The target is SlyX protein from Betaproteobacteria.

Target sequence: MPMATDIMTDTDALPDLQALAKRLFDLEIKAGLADDMLDQLNQTIFRQQRQIELLGKELFELRRQGQEGPGTPRNLRDELPPHY

Starting binder: MSPSERTREAQRLVYRALIEKQAALIEFWSAILKIESSSENRKEIKEIIEAYKARYARFKRRLGEL

Predicted complex (target, then binder):
């Protein structure tokens, strides 16, 4: 018998094709959800970077204010640097 | 390149790849839909295509915000 006849008797493989199709649909859904998670992570990273930049500016300003702030005038040169 | 600039470039690369993926999958499933005769499978394929279209638009917007 030709191999073509054996192929025709393999029509029971059609349920396997439907099972593969269902698995492909499920995988497409899961892959899309992973893409959504990548988007969520990128948005979180973006927001966290902006928060870090803002905190850095506040820290710099606090250090600057502390250096110019109400330091106790214990130094005899408080008013001096305008020498000359 | 500063660390934040390097991160932003990496984020742009991710969104470009995601956008390309959605476009290719929309094209692929749209072609499959033309030959699919099962009403149940056609419904699932249409839902997949709509989800990819929504992702395509969202990711393009995200890229433009960077």
């Amino acid at each position: 018998m030709p191999m073509a006849t054996d192929i025709m008797t393999d029509t029971d493989a059609l349920p396997d094709l439907q099972a593969l199709a269902k698995r492909l649909f499920d995988l497409e859904i899961k892959a899309g959800l992973a893409d959504d998670m990548l988007d969520q992570l990128n948005q979180t990273i973006f927001r966290q970077q902006r928060q870090i930049e803002l905190l850095g500016k506040e820290l710099f300003e606090l250090r600057r204010q502390g250096q110019e702030g109400p330091g106790t005038p214990r130094n005899l040169r408080d008013e001096l640097p305008p020498h000359y | 390149m500063s660390p934040s600039e390097r991160t932003r470039e990496a984020q742009r690369l991710v969104y470009r790849a995601l956008i390309e993926k959605q476009a290719a999958l929309i094209e692929f499933w749209s072609a499959i839909l033309k030959i699919e005769s099962s009403s149940e499978n056609r419904k699932e394929i249409k839902e997949i295509i709509e989800a990819y279209k929504a992702r395509y638009a969202r990711f393009k917007r995200r890229l433009g915000e960077l």

Every structure and change in binding described here is a computed prediction, not an experimental observation.

How would Q11H, E44F and R55K together change the binder's engagement with the target? Q11 on the binder's first helix hydrogen-bonds to the backbone of target N42. On its second helix, E44 lies against target F25, and R55 hydrogen-bonds to the backbone of target G32 and forms a salt bridge with D36. Predicted engagement weakens sharply. The variant cannot be placed reliably, so no single substitution can be blamed, and the starting design remains the baseline.

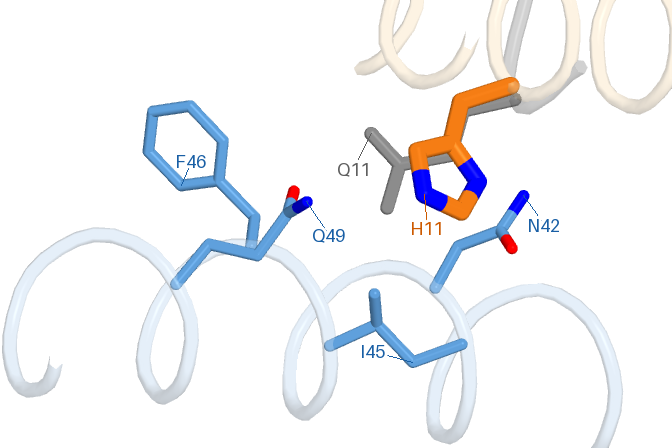
Q11H, with the variant overlaid on the earlier pose near target N42, I45, F46 and Q49, shows the old side chain in gray, the new in orange and target residues in blue. In every panel, a dashed line is a polar contact in that particular model; the discussion ignores those that don't recur across predictions.

Do E50A and R62N improve complementarity? Both sit on the second helix, where E50 has no lasting contact and R62 makes a salt bridge with target D39 and a hydrogen bond to Q43. Yes, predicted binding improves, and this becomes the baseline. N62 hydrogen-bonds to target D39, while binder R8 gains contact with target F46 and binder W29 a hydrogen bond to target E28. A compact amide may suffice beside an aspartate already paired with binder R58, though E50A could also contribute.

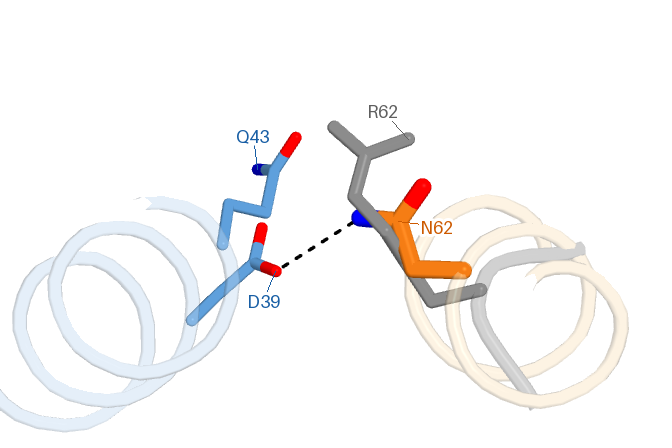
R62N is shown beside target D39 and Q43.

Is a variant with S4R, L25F and L66G a poorer binder than the baseline? On the first helix, S4 meets target Q49 and L25 grazes target E28, while the terminal L66 rests against target F46. Yes, it is predicted to be poorer. R4 gains a salt bridge with target E53, but G66 and R8 both lose target F46, and binder Y52 and R55 lose hydrogen bonds to the target's backbone. Uncovering that aromatic ring may cost more than the new charge pair repays.

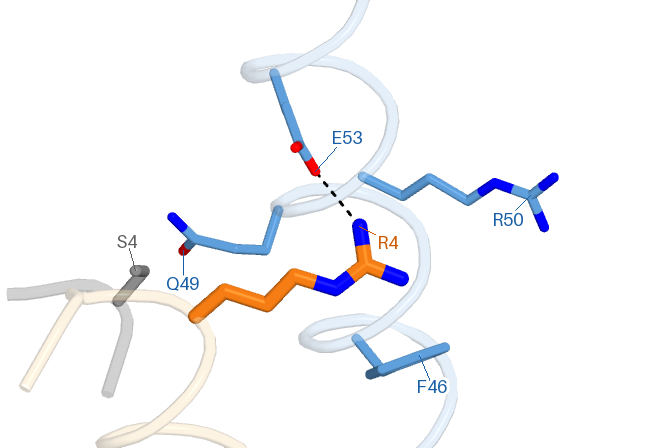
S4R is shown with target F46, Q49, R50 and E53.

Are V14T and I48F a gain, a loss or a wash? Binder V14 only brushes target N42, and I48, on the second helix, leans on target F25. They are a predicted gain, and both carry forward. T14 remains peripheral, whereas F48 spans target F25, E28 and I29. The broader ring probably covers this largely hydrophobic patch better, even though binder W29 and Y52 each give up a hydrogen bond to target E28.

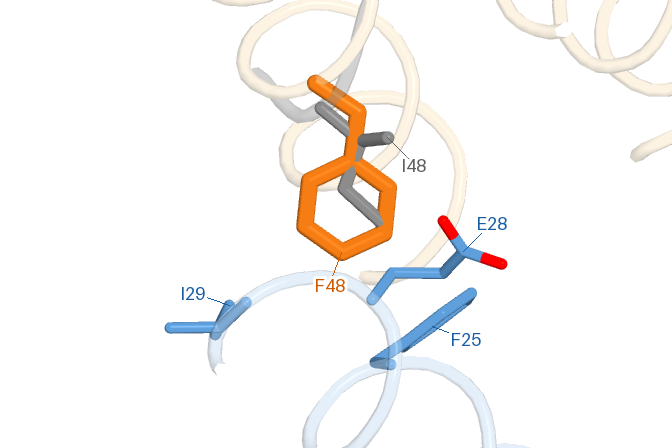
I48F is shown against target F25, E28 and I29.

What happens to binding when the binder carries N41A and R55A? N41 touches target F25, and R55 holds target G32 and D36. Binding probably deteriorates, and by a lot. Neither alanine keeps a steady contact, presumably because a methyl group can neither reach as far nor supply a hydrogen bond or charge.

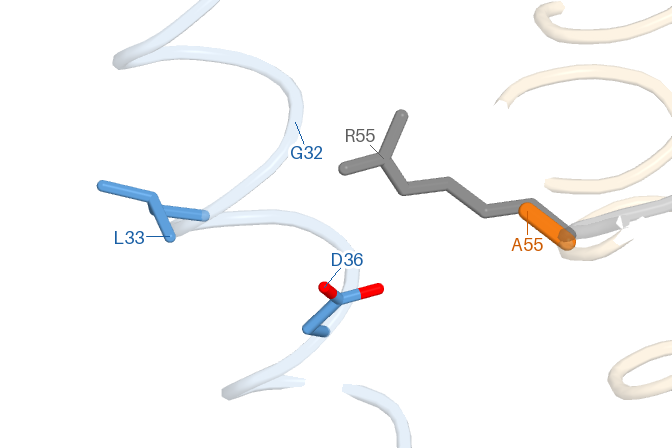
R55A is shown near target G32, L33 and D36.

How would S4L and R58Y change engagement? S4 skims target Q49, while R58, on the second helix, forms salt bridges with target D36 and D39. Modelled engagement is much weaker. L4 meets target Q49 and Y58 hydrogen-bonds to D39, but the binder shifts, and its Y15, L18 and Q22 lose contacts despite gains elsewhere. A neutral tyrosine likely cannot replace a positive charge between these aspartates.

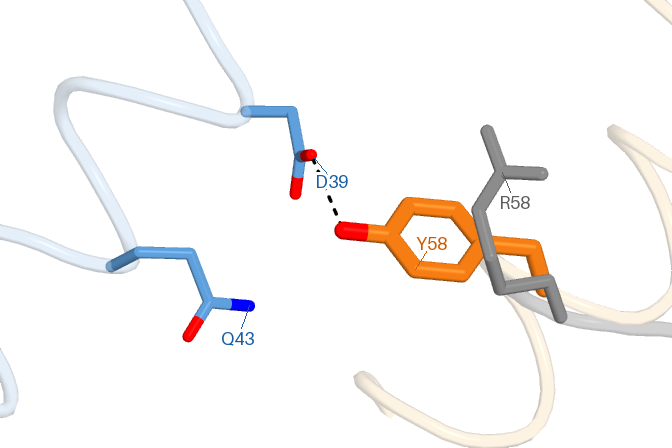
R58Y is shown near target D39 and Q43, with the old binder overlaid on the new pose.

Do A23G and E44K improve the fit? A23, on the first helix, has no regular target partner, and E44 lies against target F25. No, predicted binding is essentially unchanged, so the baseline stays. G23 makes no contact and K44 still meets target F25, suggesting that the side chain's hydrocarbon stem matters more there than its charge.

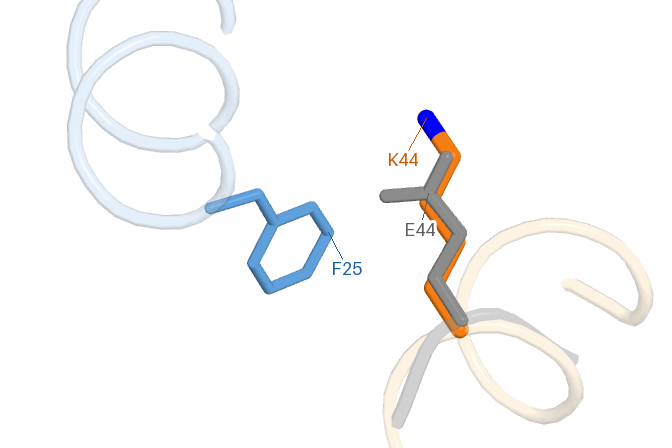
E44K is shown beside target F25.

Do R8L and L18V make a poorer binder? Along the first helix, R8 contacts target F46, and L18 nestles against target D35 and L38. Yes, the prediction is far poorer, with no dependable bound arrangement. Both replacements are shorter and may fall short of their partners, and valine also suits a helix less well than leucine.

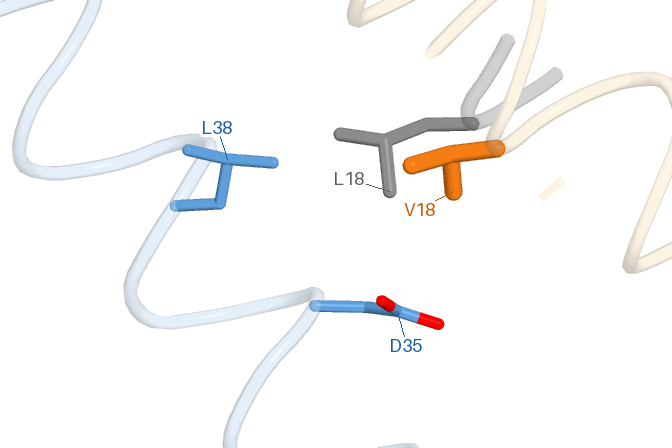
L18V is shown with target D35 and L38.

Gain, loss or wash for W29Y with N41D? Binder W29 covers target L24, F25 and E28, and N41 also touches target F25. The prediction is a loss. Y29 hydrogen-bonds to target E28 but leaves L24 and F25, and binder D41 and I45 lose F25 too. Stripping neighbors from this ring is a plausible cause.

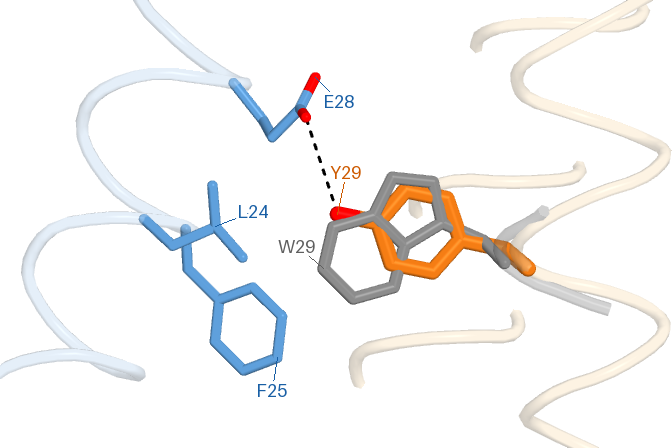
W29Y is shown with target L24, F25 and E28.

What happens with R12K and E40K, at binder positions that have no persistent contact in the baseline? Binding probably stays level, and neither is kept. The lysines find no partner either. E40 pairs with target K22 in the starting design, but that salt bridge appears dispensable.

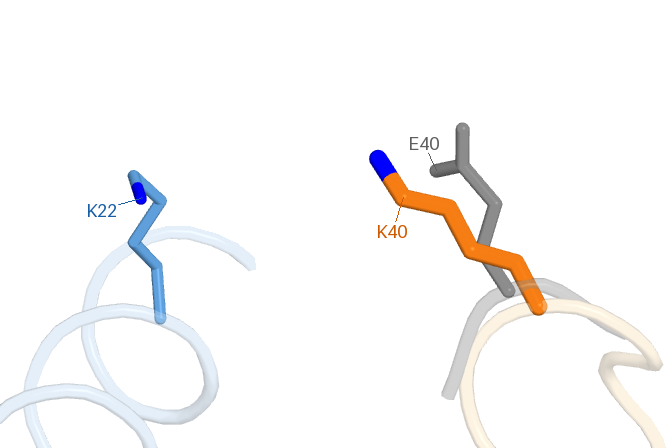
E40K is shown near target K22.

How would R8V, L25I and F48N alter engagement? R8 meets target F46, L25 grazes target E28, and F48 spans target F25, E28 and I29. Engagement is predicted to weaken. V8 and I25 make no steady contact, N48 hardly reaches target F25, and binder N41 and I45 lose that ring. W29 regains its hydrogen bond to target E28, which apparently cannot offset the lost hydrophobic cover.

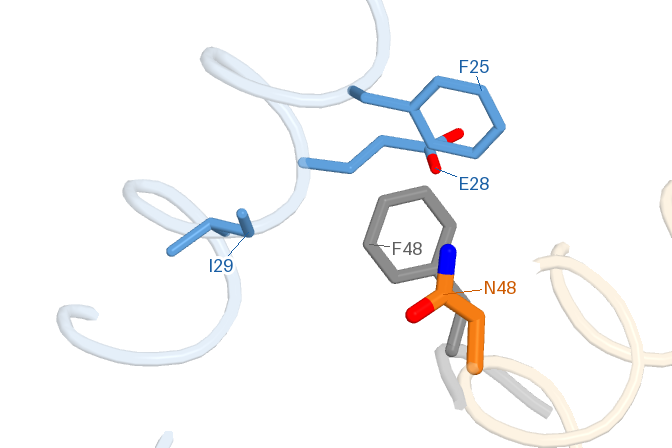
F48N is shown with target F25, E28 and I29.

Do N41D and R55V improve complementarity? Again, N41 borders target F25 and R55 grips target G32 and D36. No, predicted binding is far worse, and the model cannot settle on a placement. Lysine, alanine and valine at binder position 55 have all accompanied large losses. None comes alone, but the pattern suggests a need for arginine's reach and hydrogen bonding, beyond its charge.

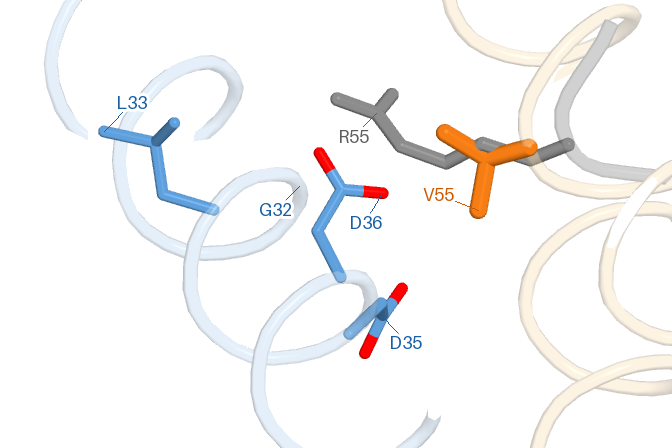
R55V is shown near target G32, L33, D35 and D36, with the variant overlaid on the earlier pose.

Is the variant with K21M and L66T a poorer binder? K21, on the first helix, forms a salt bridge with target D35, and L66 covers target F46. Yes, it is expected to be much poorer, and its position on the target is uncertain. Methionine removes a complementary charge and threonine reduces hydrophobic surface, so either could be responsible.

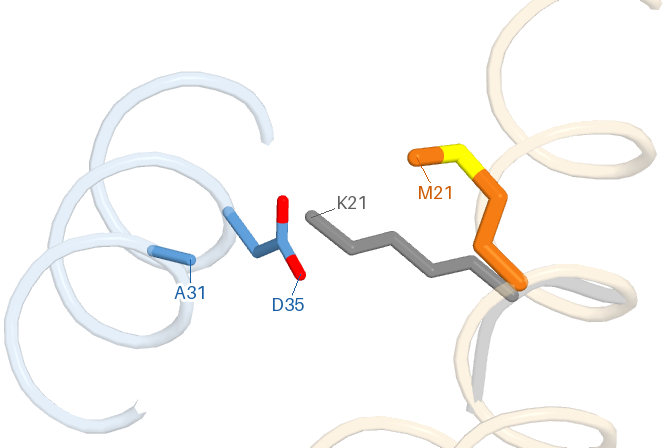
K21M is shown near target A31 and D35, with the variant overlaid on the earlier pose.

Do F28K, E44K and K60T add up to a gain, a loss or a wash? Binder F28 and K60 have no stable target contacts, while E44 rests on target F25. They give a computed gain, and all enter the baseline. K44 keeps the same partner, K28 and T60 stay out of contact, and binder R8 gains a salt bridge with target E53. E44K made no evident difference alongside A23G, and contacts at the substituted positions do not explain this improvement.

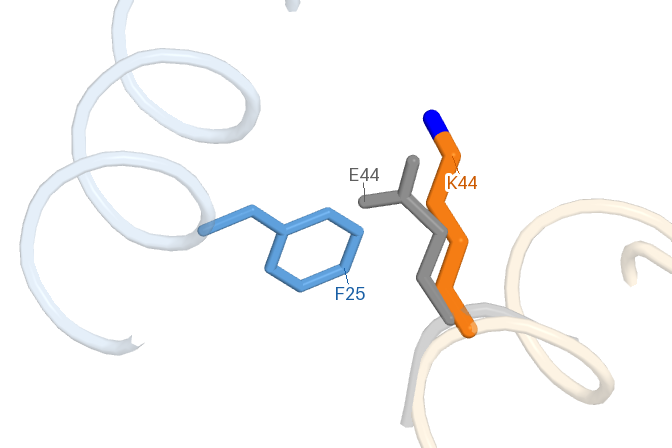
E44K is shown against target F25.

What happens when the binder carries S4L and Q11I? S4 brushes target Q49 and E53, and Q11 hydrogen-bonds with target N42. Binding probably holds level, leaving the baseline in place. L4 sits closer against target Q49 and E53. I11 keeps a hydrogen bond to target N42 through its own backbone and adds contact with I45 and F46, perhaps compensating for the lost side-chain bond. That S4L is tolerated here also points toward R58Y in the earlier loss.

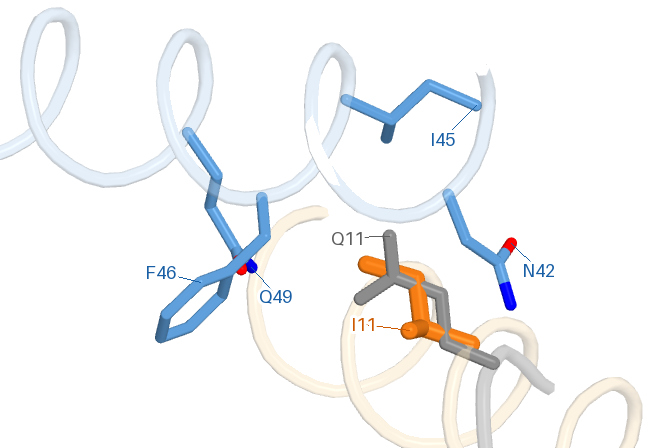
Q11I is shown with target N42, I45, F46 and Q49.

How would Y15D and F48L change engagement? Y15, on the first helix, hydrogen-bonds to target D39 and lies against N42, while F48 covers target F25, E28 and I29. Predicted engagement falls steeply. The binder shifts, D15 loses contact, L48 moves to target I29, G32 and L33, and binder R8 and Q11 lose polar links. Aspartate at position 15 likely both removes a broad contact surface and repels target D39.

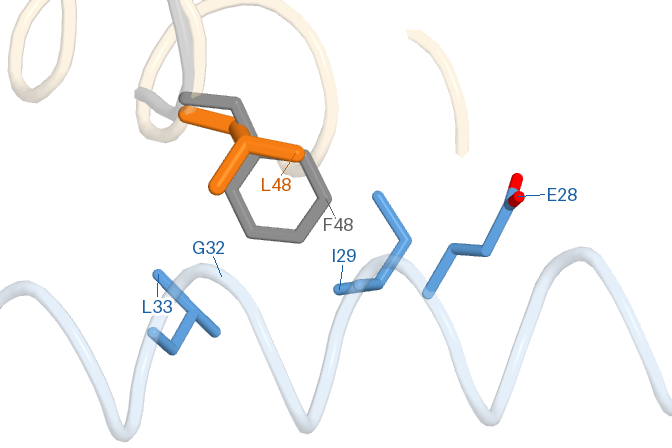
F48L is shown with target E28, I29, G32 and L33, with the old binder overlaid on the new pose.

Do K28E and W29Y improve the match? Binder K28 has no steady partner, and W29 touches target F25. No, predicted binding is about the same, and the baseline stands. Binder E28 stays out of contact, while Y29 trades target F25 for a hydrogen bond to target E28. This hints that N41D drove the earlier loss with W29Y, although the baseline has since changed.

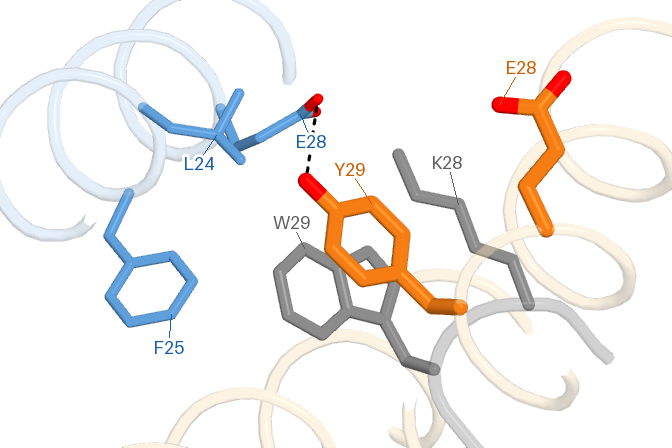
W29Y and K28E are shown with target L24, F25 and E28.

Do T14V and Y52R yield a poorer binder? T14 skims target N42, and Y52, on the second helix, hydrogen-bonds to target E28. No, the variant is predicted to be equivalent, and it is not kept. V14 stays peripheral. R52 bonds to the backbone of target E28 and pairs with D35, while binder N41 loses target F25, so the changes may cancel. Tolerance of valine at position 14 also suggests that I48F supplied the earlier gain.

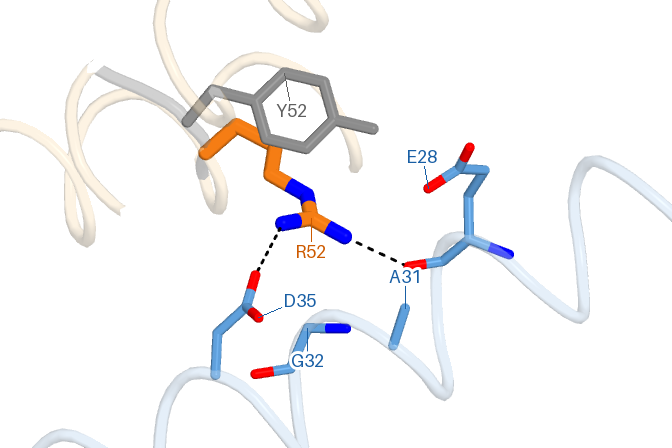
Y52R is shown with target E28, A31, G32 and D35.

The best design thus carries V14T, F28K, E44K, I48F, E50A, K60T and R62N. It has a confidently modelled interface and is predicted to bind far better than the start.

Final binder: MSPSERTREAQRLTYRALIEKQAALIEKWSAILKIESSSENRKKIKEFIAAYKARYARFTRNLGEL

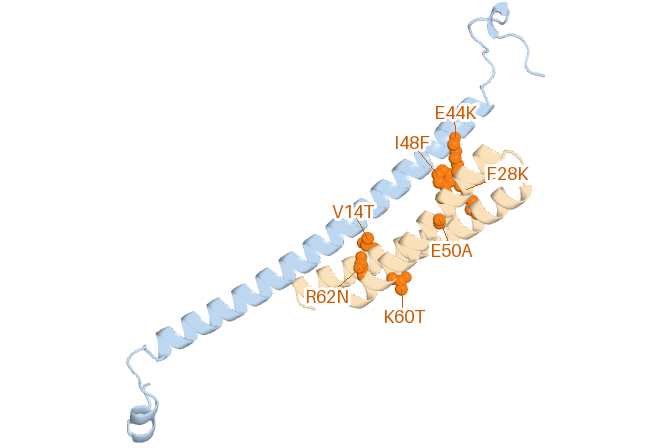
The whole final complex shows the target in pale blue, the binder in pale orange and the side chains that differ from the start as orange spheres.

So what does this target want? The predictions favor a binder that meets the acidic stretch of target D35, D36 and D39 with positive charges at K21, R55 and R58, hydrogen bonding from Y15 and N62, and the hydrophobic bulk of L18. On one side, they favor an aromatic F48 over target F25 and I29, supported by binder N41. On the other, they favor the long R8 and hydrophobic L66 around target F46, with R8 also reaching target E53.

Binder positions 11, 29, 44 and 52 appear more accommodating, accepting glutamine or isoleucine, tryptophan or tyrosine, glutamate or lysine, and tyrosine or arginine, respectively. Since substitutions come in groups, these individual roles remain inferences. The predictions argue against shortening or neutralizing the basic residues that face the aspartates, placing an acid at binder position 15 or 41, and shrinking the side chains that cover the target's phenylalanines.